Side-chain changes in a minibinder against a CGNR zinc finger protein

The starting design was a 71-residue minibinder that laid two helices against its target, a CGNR zinc finger domain-containing protein from Sporolactobacillaceae. All structures and binding effects described here came from computation, not measurement, and may be mistaken.

Target sequence: MDLLWTDFLNSVWRDWRGTGKPPEDRLGQRDWQTRFLNKWELQAPVPAGPDELKALVRLRTFLQQLTEKLAAGEQIDQADVDGLNAFLKQTPVIRTIIKGENGKGWRLKSVAAQQGWAQVMDAVVTSFIQTAIEGNPERIKICENKDCLWVFYDNTRNRSKRYCDDKTCGNLIKVRKFRERQKTE

Starting design: QPSERERYYESQLERFEDLEYAFEEALEYMREYRSGGYDYEDYEEYEEEEEALEALLEELMEELDRYRYQQ

Predicted structure:
């Protein structure tokens, strides 16, 4: 299942088929940024400037470390919370009243005090907290294809999903395991 | 000399390898699409091709298992 924060972490392309190609960091690429923002209905200047990209990389590195910890069955500790709070402090929100659904009535909404990539980072951190802290962190997994390593959220009933996507990594590994069995003579 | 059974098995294994190659290429396009690749208008065609190849591979894998590991 794709979430805002898991898509953010999966911004590094890896040679998931094991063909020998080096990984490619797509976070700074205009095409990747445009598609990411469009998918999640976010807006920011494209491409991100050097300082903005540095902040995005820092956030990705931090969340990746927490994700690996959670996928290994460890629990969030105070140092992890302090780190999350440091990011939240950099992206303060303000409360505002906006038009309600279908332009009728009014409702209270929290919006980022800053625009652009700061707002995007706030959305990413909030998405992570909602699933990893307030939700079910045991559903946070790393793809068992060792060449892929995508982060995903397992929303299956039995929490039994092993690969980020059954259609790609799941099928790839299934077919390759069969081929390996045929080599015994 | 290989028997008819052995020749049949090896021919089906060659067919498996050809299908596997096409299958992995279809998977590559689908993965790039999800990662924000450019070919949106082609996605349904590749998805249909992937599903057809998957079904053929599954049938062939079951057949090859019956020849190799049956009892």
């Amino acid at each position: 299942m794709d979430l805002l924060w898991t898509d953010f972490l999966n911004s590094v392309w890896r040679d998931w088929r094991g063909t020998g190609k080096p990984p490619e960091d797509r976070l700074g690429q205009r095409d990747w940024q445009t598609r990411f923002l469009n998918k999640w209905e976010l807006q920011a200047p494209v491409p991100a400037g050097p300082d903005e990209l540095k902040a995005l990389v820092r956030l990705r590195t931090f969340l990746q470390q927490l994700t690996e910890k959670l996928a290994a069955g460890e629990q969030i500790d105070q140092a992890d919370v302090d780190g999350l709070n440091a990011f939240l402090k950099q992206t303060p929100v303000i409360r505002t009243i906006i038009k309600g659904e279908n332009g009728k009535g009014w409702r209270l909404k929290s919006v980022a005090a800053q625009q652009g990539w700061a707002q995007v980072m706030d959305a990413v951190v909030t998405s992570f907290i909602q699933t990893a802290i307030e939700g079910n962190p045991e559903r946070i997994k790393i793809c068992e294809n060792k060449d892929c390593l995508w982060v995903f959220y397992d929303n299956t009933r039995n929490r039994s999903k092993r690969y980020c996507d059954d259609k790609t990594c799941g099928n790839l590994i299934k077919v390759r395991k069969f081929r390996e069995r045929q080599k015994t003579e | 000399q290989p028997s008819e059974r052995e020749r049949y098995y090896e021919s089906q294994l060659e067919r498996f390898e050809d299908l596997e190659y096409a299958f992995e290429e279809a998977l590559e396009y689908m993965r790039e699409y999800r990662s924000g690749g450019y070919d949106y208008e082609d996605y349904e065609e590749y998805e249909e091709e992937e599903e057809a190849l998957e079904a053929l591979l599954e049938e062939l894998m079951e057949e090859l298992d019956r020849y190799r590991y049956q009892q």

The binder's first helix ran along the target's helical stretch from Asn171 to Gln182 and continued to its Trp13, Trp16, Arg17 and Arg26. The second helix lay against target residues from Lys167 to Glu185. Each mutant was made from the working design, the best so far, and compared with it.

For the L13D mutant, predicted affinity fell. The binder's Leu13, in the first helix, had packed against the target's Gln182. The mutant could not be placed with confidence, so its contacts were unknown, but a short, charged aspartate would be a poor substitute for leucine's nonpolar surface.

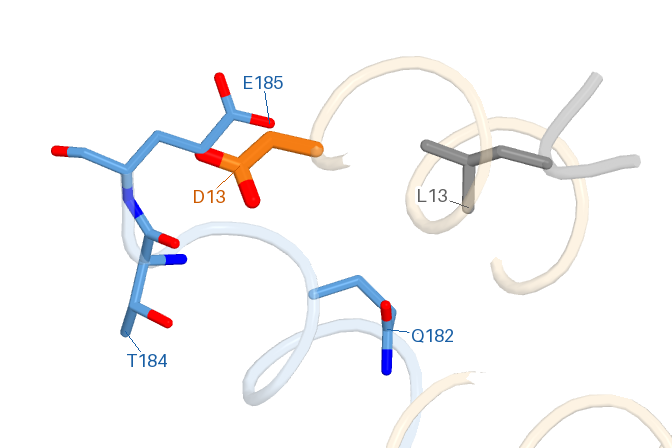
L13D laid onto the earlier design's pose near Gln182, Thr184 and Glu185, with the old side chain gray, the new one orange and target residues blue. Each close-up shows one of several predicted models, with close polar atoms joined by dashes; the description keeps to bonds found in a majority of the models.

With F16I, the binder was expected to hold the target less avidly. Its Phe16 had rested against the target's Val175, Phe178 and Arg179. No reliable pose emerged, though a smaller, branched isoleucine plausibly could not cover what the flat ring had.

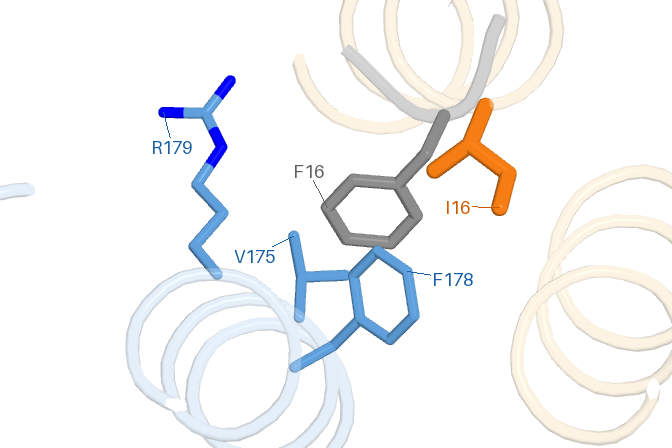
F16I beside the target's Val175, Phe178 and Arg179.

According to the prediction, the E50Y mutant bound far better. In the binder's second helix, Glu50 had hydrogen-bonded to the target's Asn171. Tyrosine kept that bond, packed against the target's Lys167 and hydrogen-bonded to its backbone, while the binder's Glu54 gained a salt bridge to the same lysine. A ring with a polar tip probably suited a site offering both a lysine's hydrocarbon stem and hydrogen-bond partners. This became the working design.

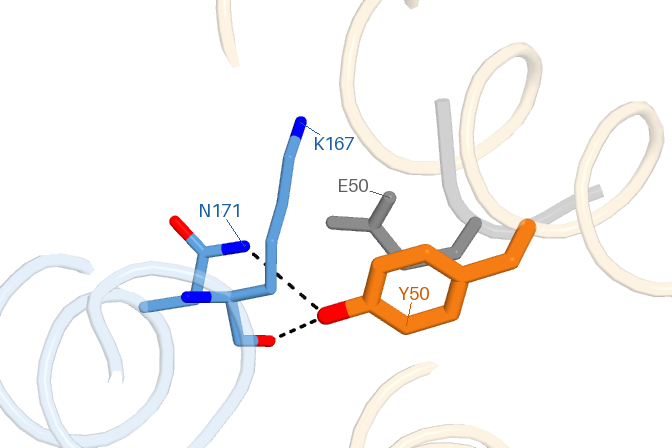
E50Y beside the target's Lys167 and Asn171.

When L27M was modeled, the stability of the complex was about the same. Midway along the first helix, Leu27 had touched the target's Trp16, Thr168 and Leu172; methionine exchanged Thr168 for Asn171. One medium-sized nonpolar side chain apparently served as well as the other, and leucine stayed.

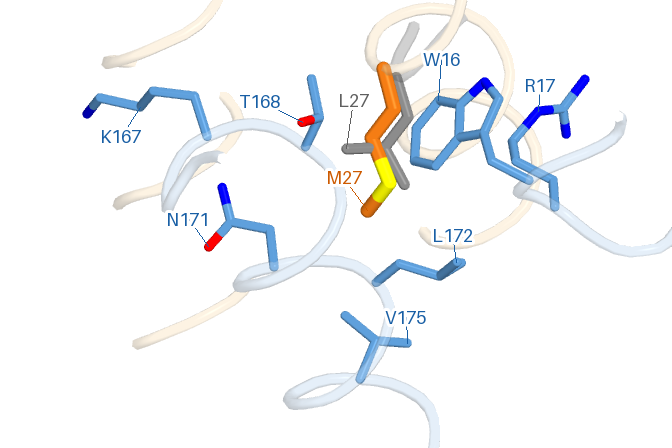
L27M with target residues including Trp16, Thr168, Asn171 and Leu172.

Introduced together, E28P, S35P and M61N sharply lowered predicted affinity. The binder's Glu28 had bonded to the target's Trp16 and Arg17, Ser35 had grazed its Trp150, and Met61 had packed on its Val175 and Phe178. The mutant had no trustworthy pose. Prolines can disrupt a helix and asparagine is a poor partner for a nonpolar patch, but the blame could not be divided.

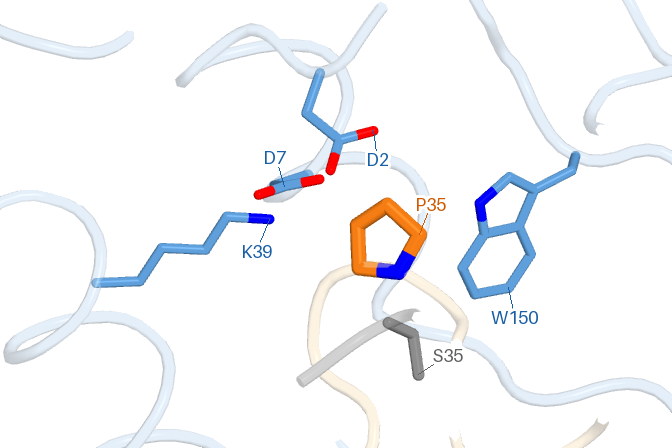
S35P near the target's Asp2, Asp7, Lys39 and Trp150.

Set against the working design, the E32Q mutant was computed to bind far worse. The binder's Glu32 had formed a salt bridge with the target's Arg26, and the mutant's placement was uncertain. Glutamine has nearly the same shape but no charge, which suggested that the charge mattered.

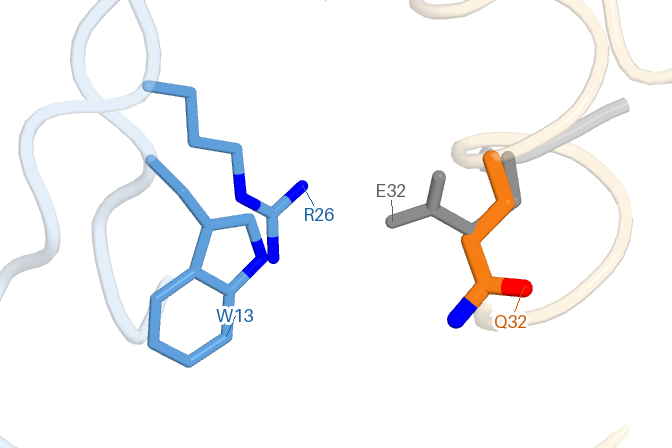
E32Q beside the target's Trp13 and Arg26.

For the mutant combining E24I, E28Q and Y50E, predicted affinity dropped steeply. The binder's Glu24 had formed salt bridges with the target's Arg17 and Arg176, whereas isoleucine merely packed on Arg17. Gln28 kept the hydrogen bond to the target's Trp16 but not the bridge to Arg17, and Glu50 lacked tyrosine's bond to the Lys167 backbone. Any of these losses could have contributed.

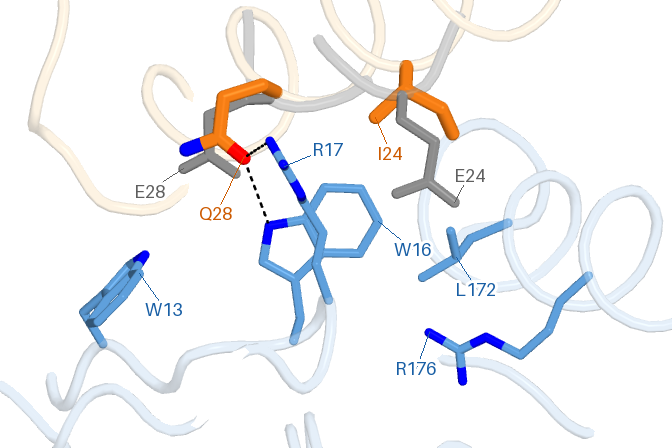
E28Q and E24I with target residues including Trp16, Arg17 and Arg176.

With L13H, F23L and E58W, the binder was expected to bind much less avidly. Its Leu13 had touched the target's Gln182, Phe23 had covered Asn171 and Val175, and Glu58 had paired with Lys174. With no dependable pose and all three altered at once, the cause remained open.

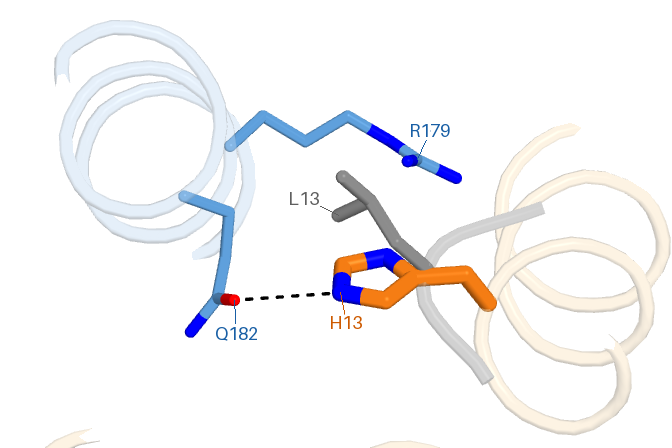
L13H beside the target's Arg179 and Gln182.

The prediction had the E28N mutant binding far worse. The binder's Glu28 had both hydrogen-bonded to the target's Trp16 and formed a salt bridge with Arg17. Asparagine, shorter and neutral, only packed against Arg17. A new bridge to that arginine from the binder's Glu25 evidently did not compensate.

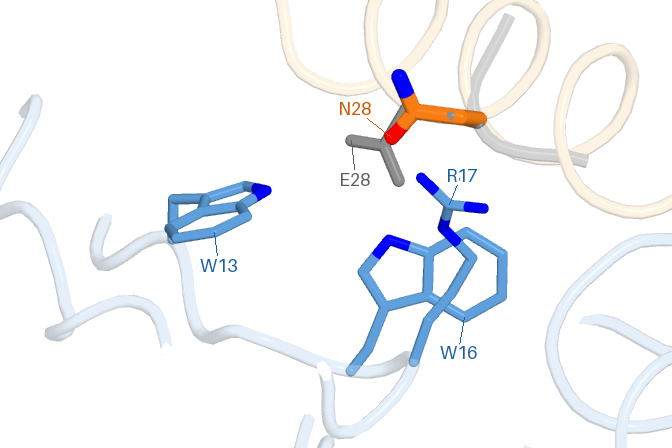
E28N beside the target's Trp13, Trp16 and Arg17.

When E28D was modeled, the complex was destabilized. Aspartate retained the salt bridge to the target's Arg17 but missed Trp16. The penalty was smaller than with asparagine, suggesting that charge helped and that glutamate's extra carbon was needed to reach both partners.

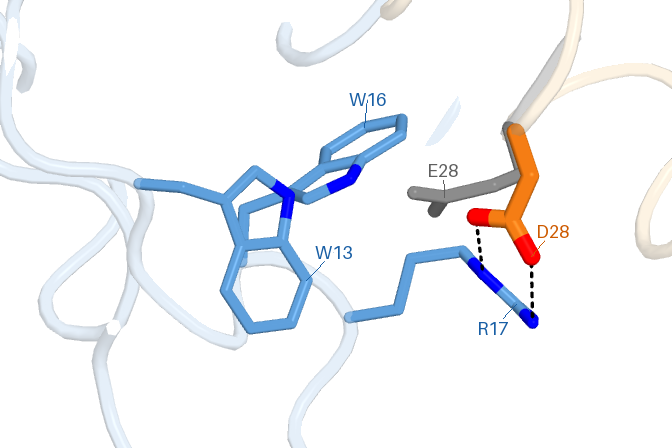
E28D beside the target's Trp13, Trp16 and Arg17.

Introduced together, E24R, L27A and M30F compromised predicted affinity. The binder's Arg24 put a positive charge where glutamate had paired with the target's Arg17 and Arg176. Ala27 still touched the target's Trp16 but no longer Thr168 or Leu172, and position 30 shifted its packing from Thr168 to Lys167. Charge repulsion and thinner packing were both plausible causes.

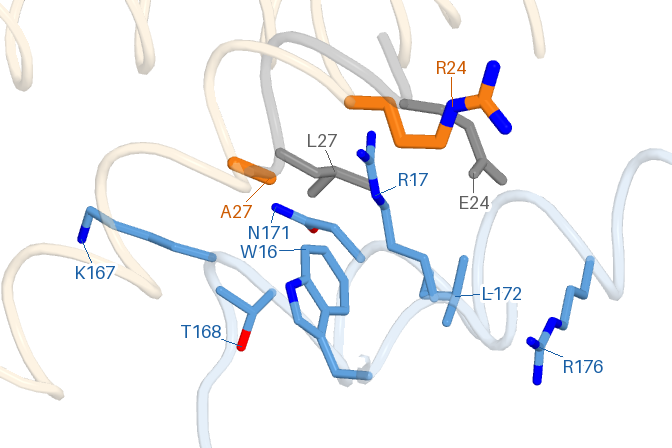
L27A and E24R with target residues including Trp16, Arg17, Leu172 and Arg176.

Compared with the working design, the E20L mutant's modeled binding was inferior. Leucine packed on the target's Val175 and Arg179 as the binder's Glu20 had, but could not form its salt bridge to Arg179. Although the binder's Glu17 picked up that arginine, a charge at position 20 still seemed preferable.

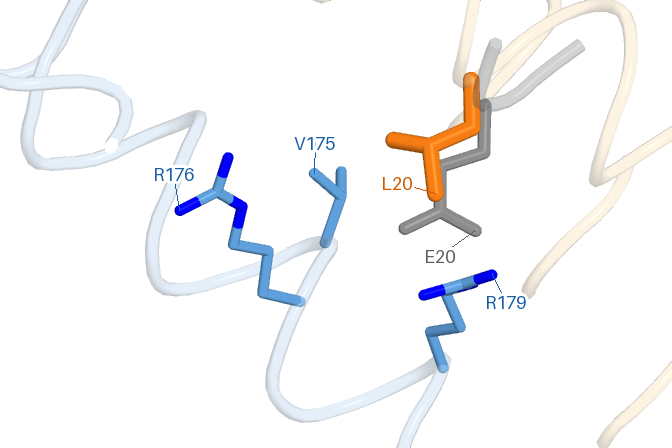
E20L beside the target's Val175, Arg176 and Arg179.

For the E54D mutant, computed affinity fell. From the second helix, Glu54 had reached the target's Lys167 with a salt bridge and Asn171 with a hydrogen bond. Aspartate only brushed Asn171 and Lys174. Since the charge was unchanged, the likely problem was reach.

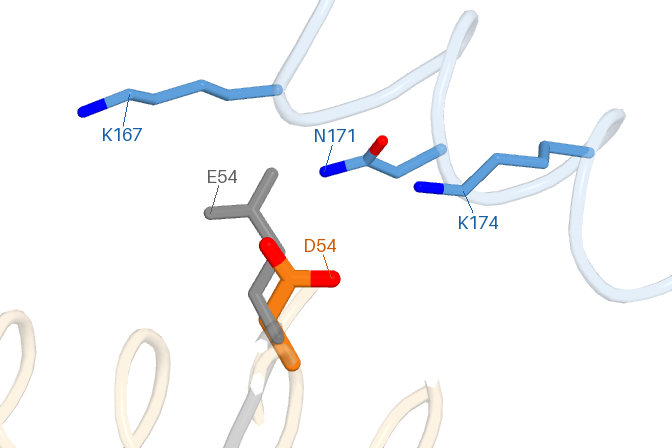
E54D beside the target's Lys167, Asn171 and Lys174.

With E28T, the binder was predicted to bind much less avidly. Threonine offered the target's Arg17 a hydrogen bond in place of a salt bridge and made no bond to Trp16, which the binder's Leu27 also stopped packing against. A small polar group appeared insufficient.

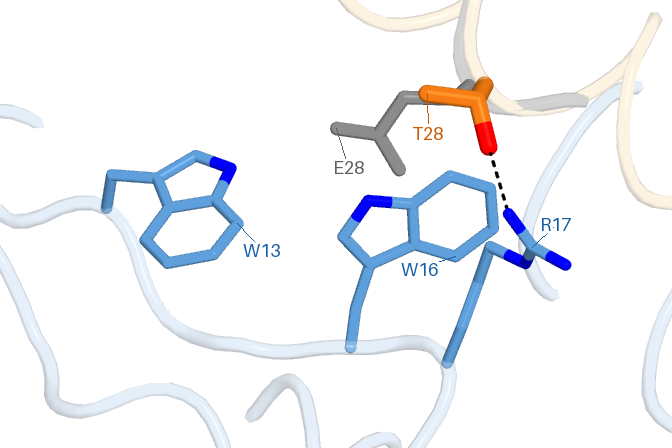
E28T beside the target's Trp13, Trp16 and Arg17.

According to the prediction, the E28L mutant bound far worse. Leucine scarcely met the target's Trp16 and Arg17 and could replace neither of glutamate's polar bonds. Despite the nearby tryptophan, this spot seemed to need an acid more than a nonpolar surface.

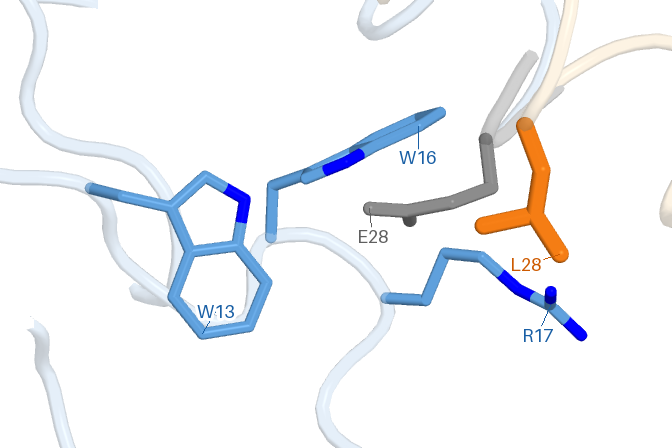
E28L beside the target's Trp13, Trp16 and Arg17.

When L13W, L27M and E58Y were modeled together, the complex was stabilized. The binder's Trp13 kept leucine's contact with the target's Gln182 and added Phe178, while Met27 again exchanged Thr168 for Asn171. Tyr58 gave up the salt bridge to the target's Lys174, packing on it instead and hydrogen-bonding to Asn171. Because L27M alone had been neutral, the added rings were the likelier source of the gain, though neither was tested alone. All three changes entered the working design.

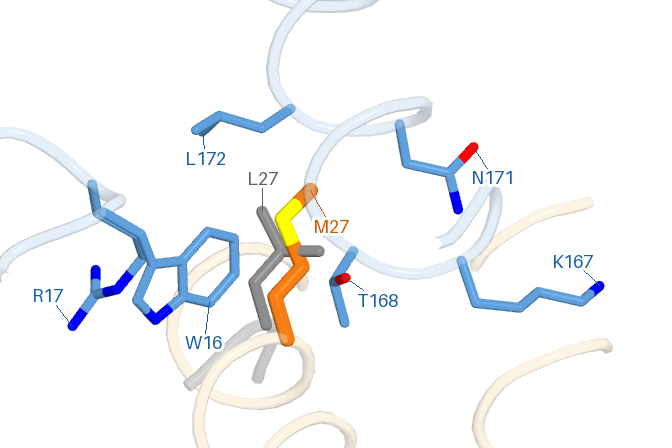
L27M with target residues including Trp16, Thr168, Asn171 and Leu172.

Introduced into that design, S35Y improved predicted affinity. Near the end of the first helix, Ser35 had hardly reached the target's Trp150. Tyrosine packed against Trp150 and Asp2 and hydrogen-bonded to Asp2, with backbone hydrogen bonds to the target's Trp32 and Arg35. The larger side chain probably filled space that serine had left unused. Elsewhere, the binder's Trp13 moved from Phe178 to Arg179. The change was kept.

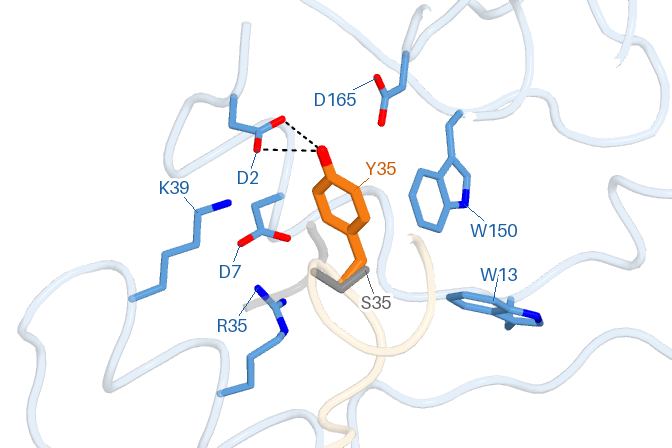
S35Y with target residues including Asp2, Arg35 and Trp150.

The best design overall thus carried L13W, L27M, S35Y, E50Y and E58Y. It had a confidently modeled interface and was predicted to bind far better than the starting design.

Final design: QPSERERYYESQWERFEDLEYAFEEAMEYMREYRYGGYDYEDYEEYEEEYEALEALLYELMEELDRYRYQQ

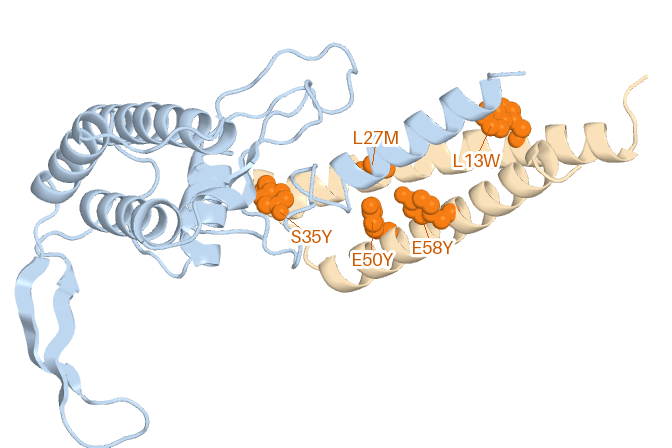
The final complex, with the target pale blue, the binder pale orange and the side chains that differ from the start as orange spheres.

The predictions favored a binder that met this target's arginines with glutamates: position 20 for Arg179, 28 for Arg17 and Trp16, 32 for Arg26, and probably 24 for Arg17 and Arg176, although that position was only changed alongside others. The binder's Glu54 likewise served the target's Lys167 and Asn171.

For packing, they favored phenylalanine at binder position 16 against the target's Val175 and Phe178, and leucine or methionine at 27 against Trp16 and Leu172. Tyrosine suited places where it could both pack and hydrogen-bond, above all position 50 beside the target's Lys167 and Asn171, and also 35 beside Asp2 and Trp150. The binder's Trp13 and Tyr58 were supported only as part of a combination. The changes to avoid were removing the charge at 20, 28 or 32, shortening the acid at 28 or 54, placing aspartate at 13, and replacing the ring at 16 with isoleucine.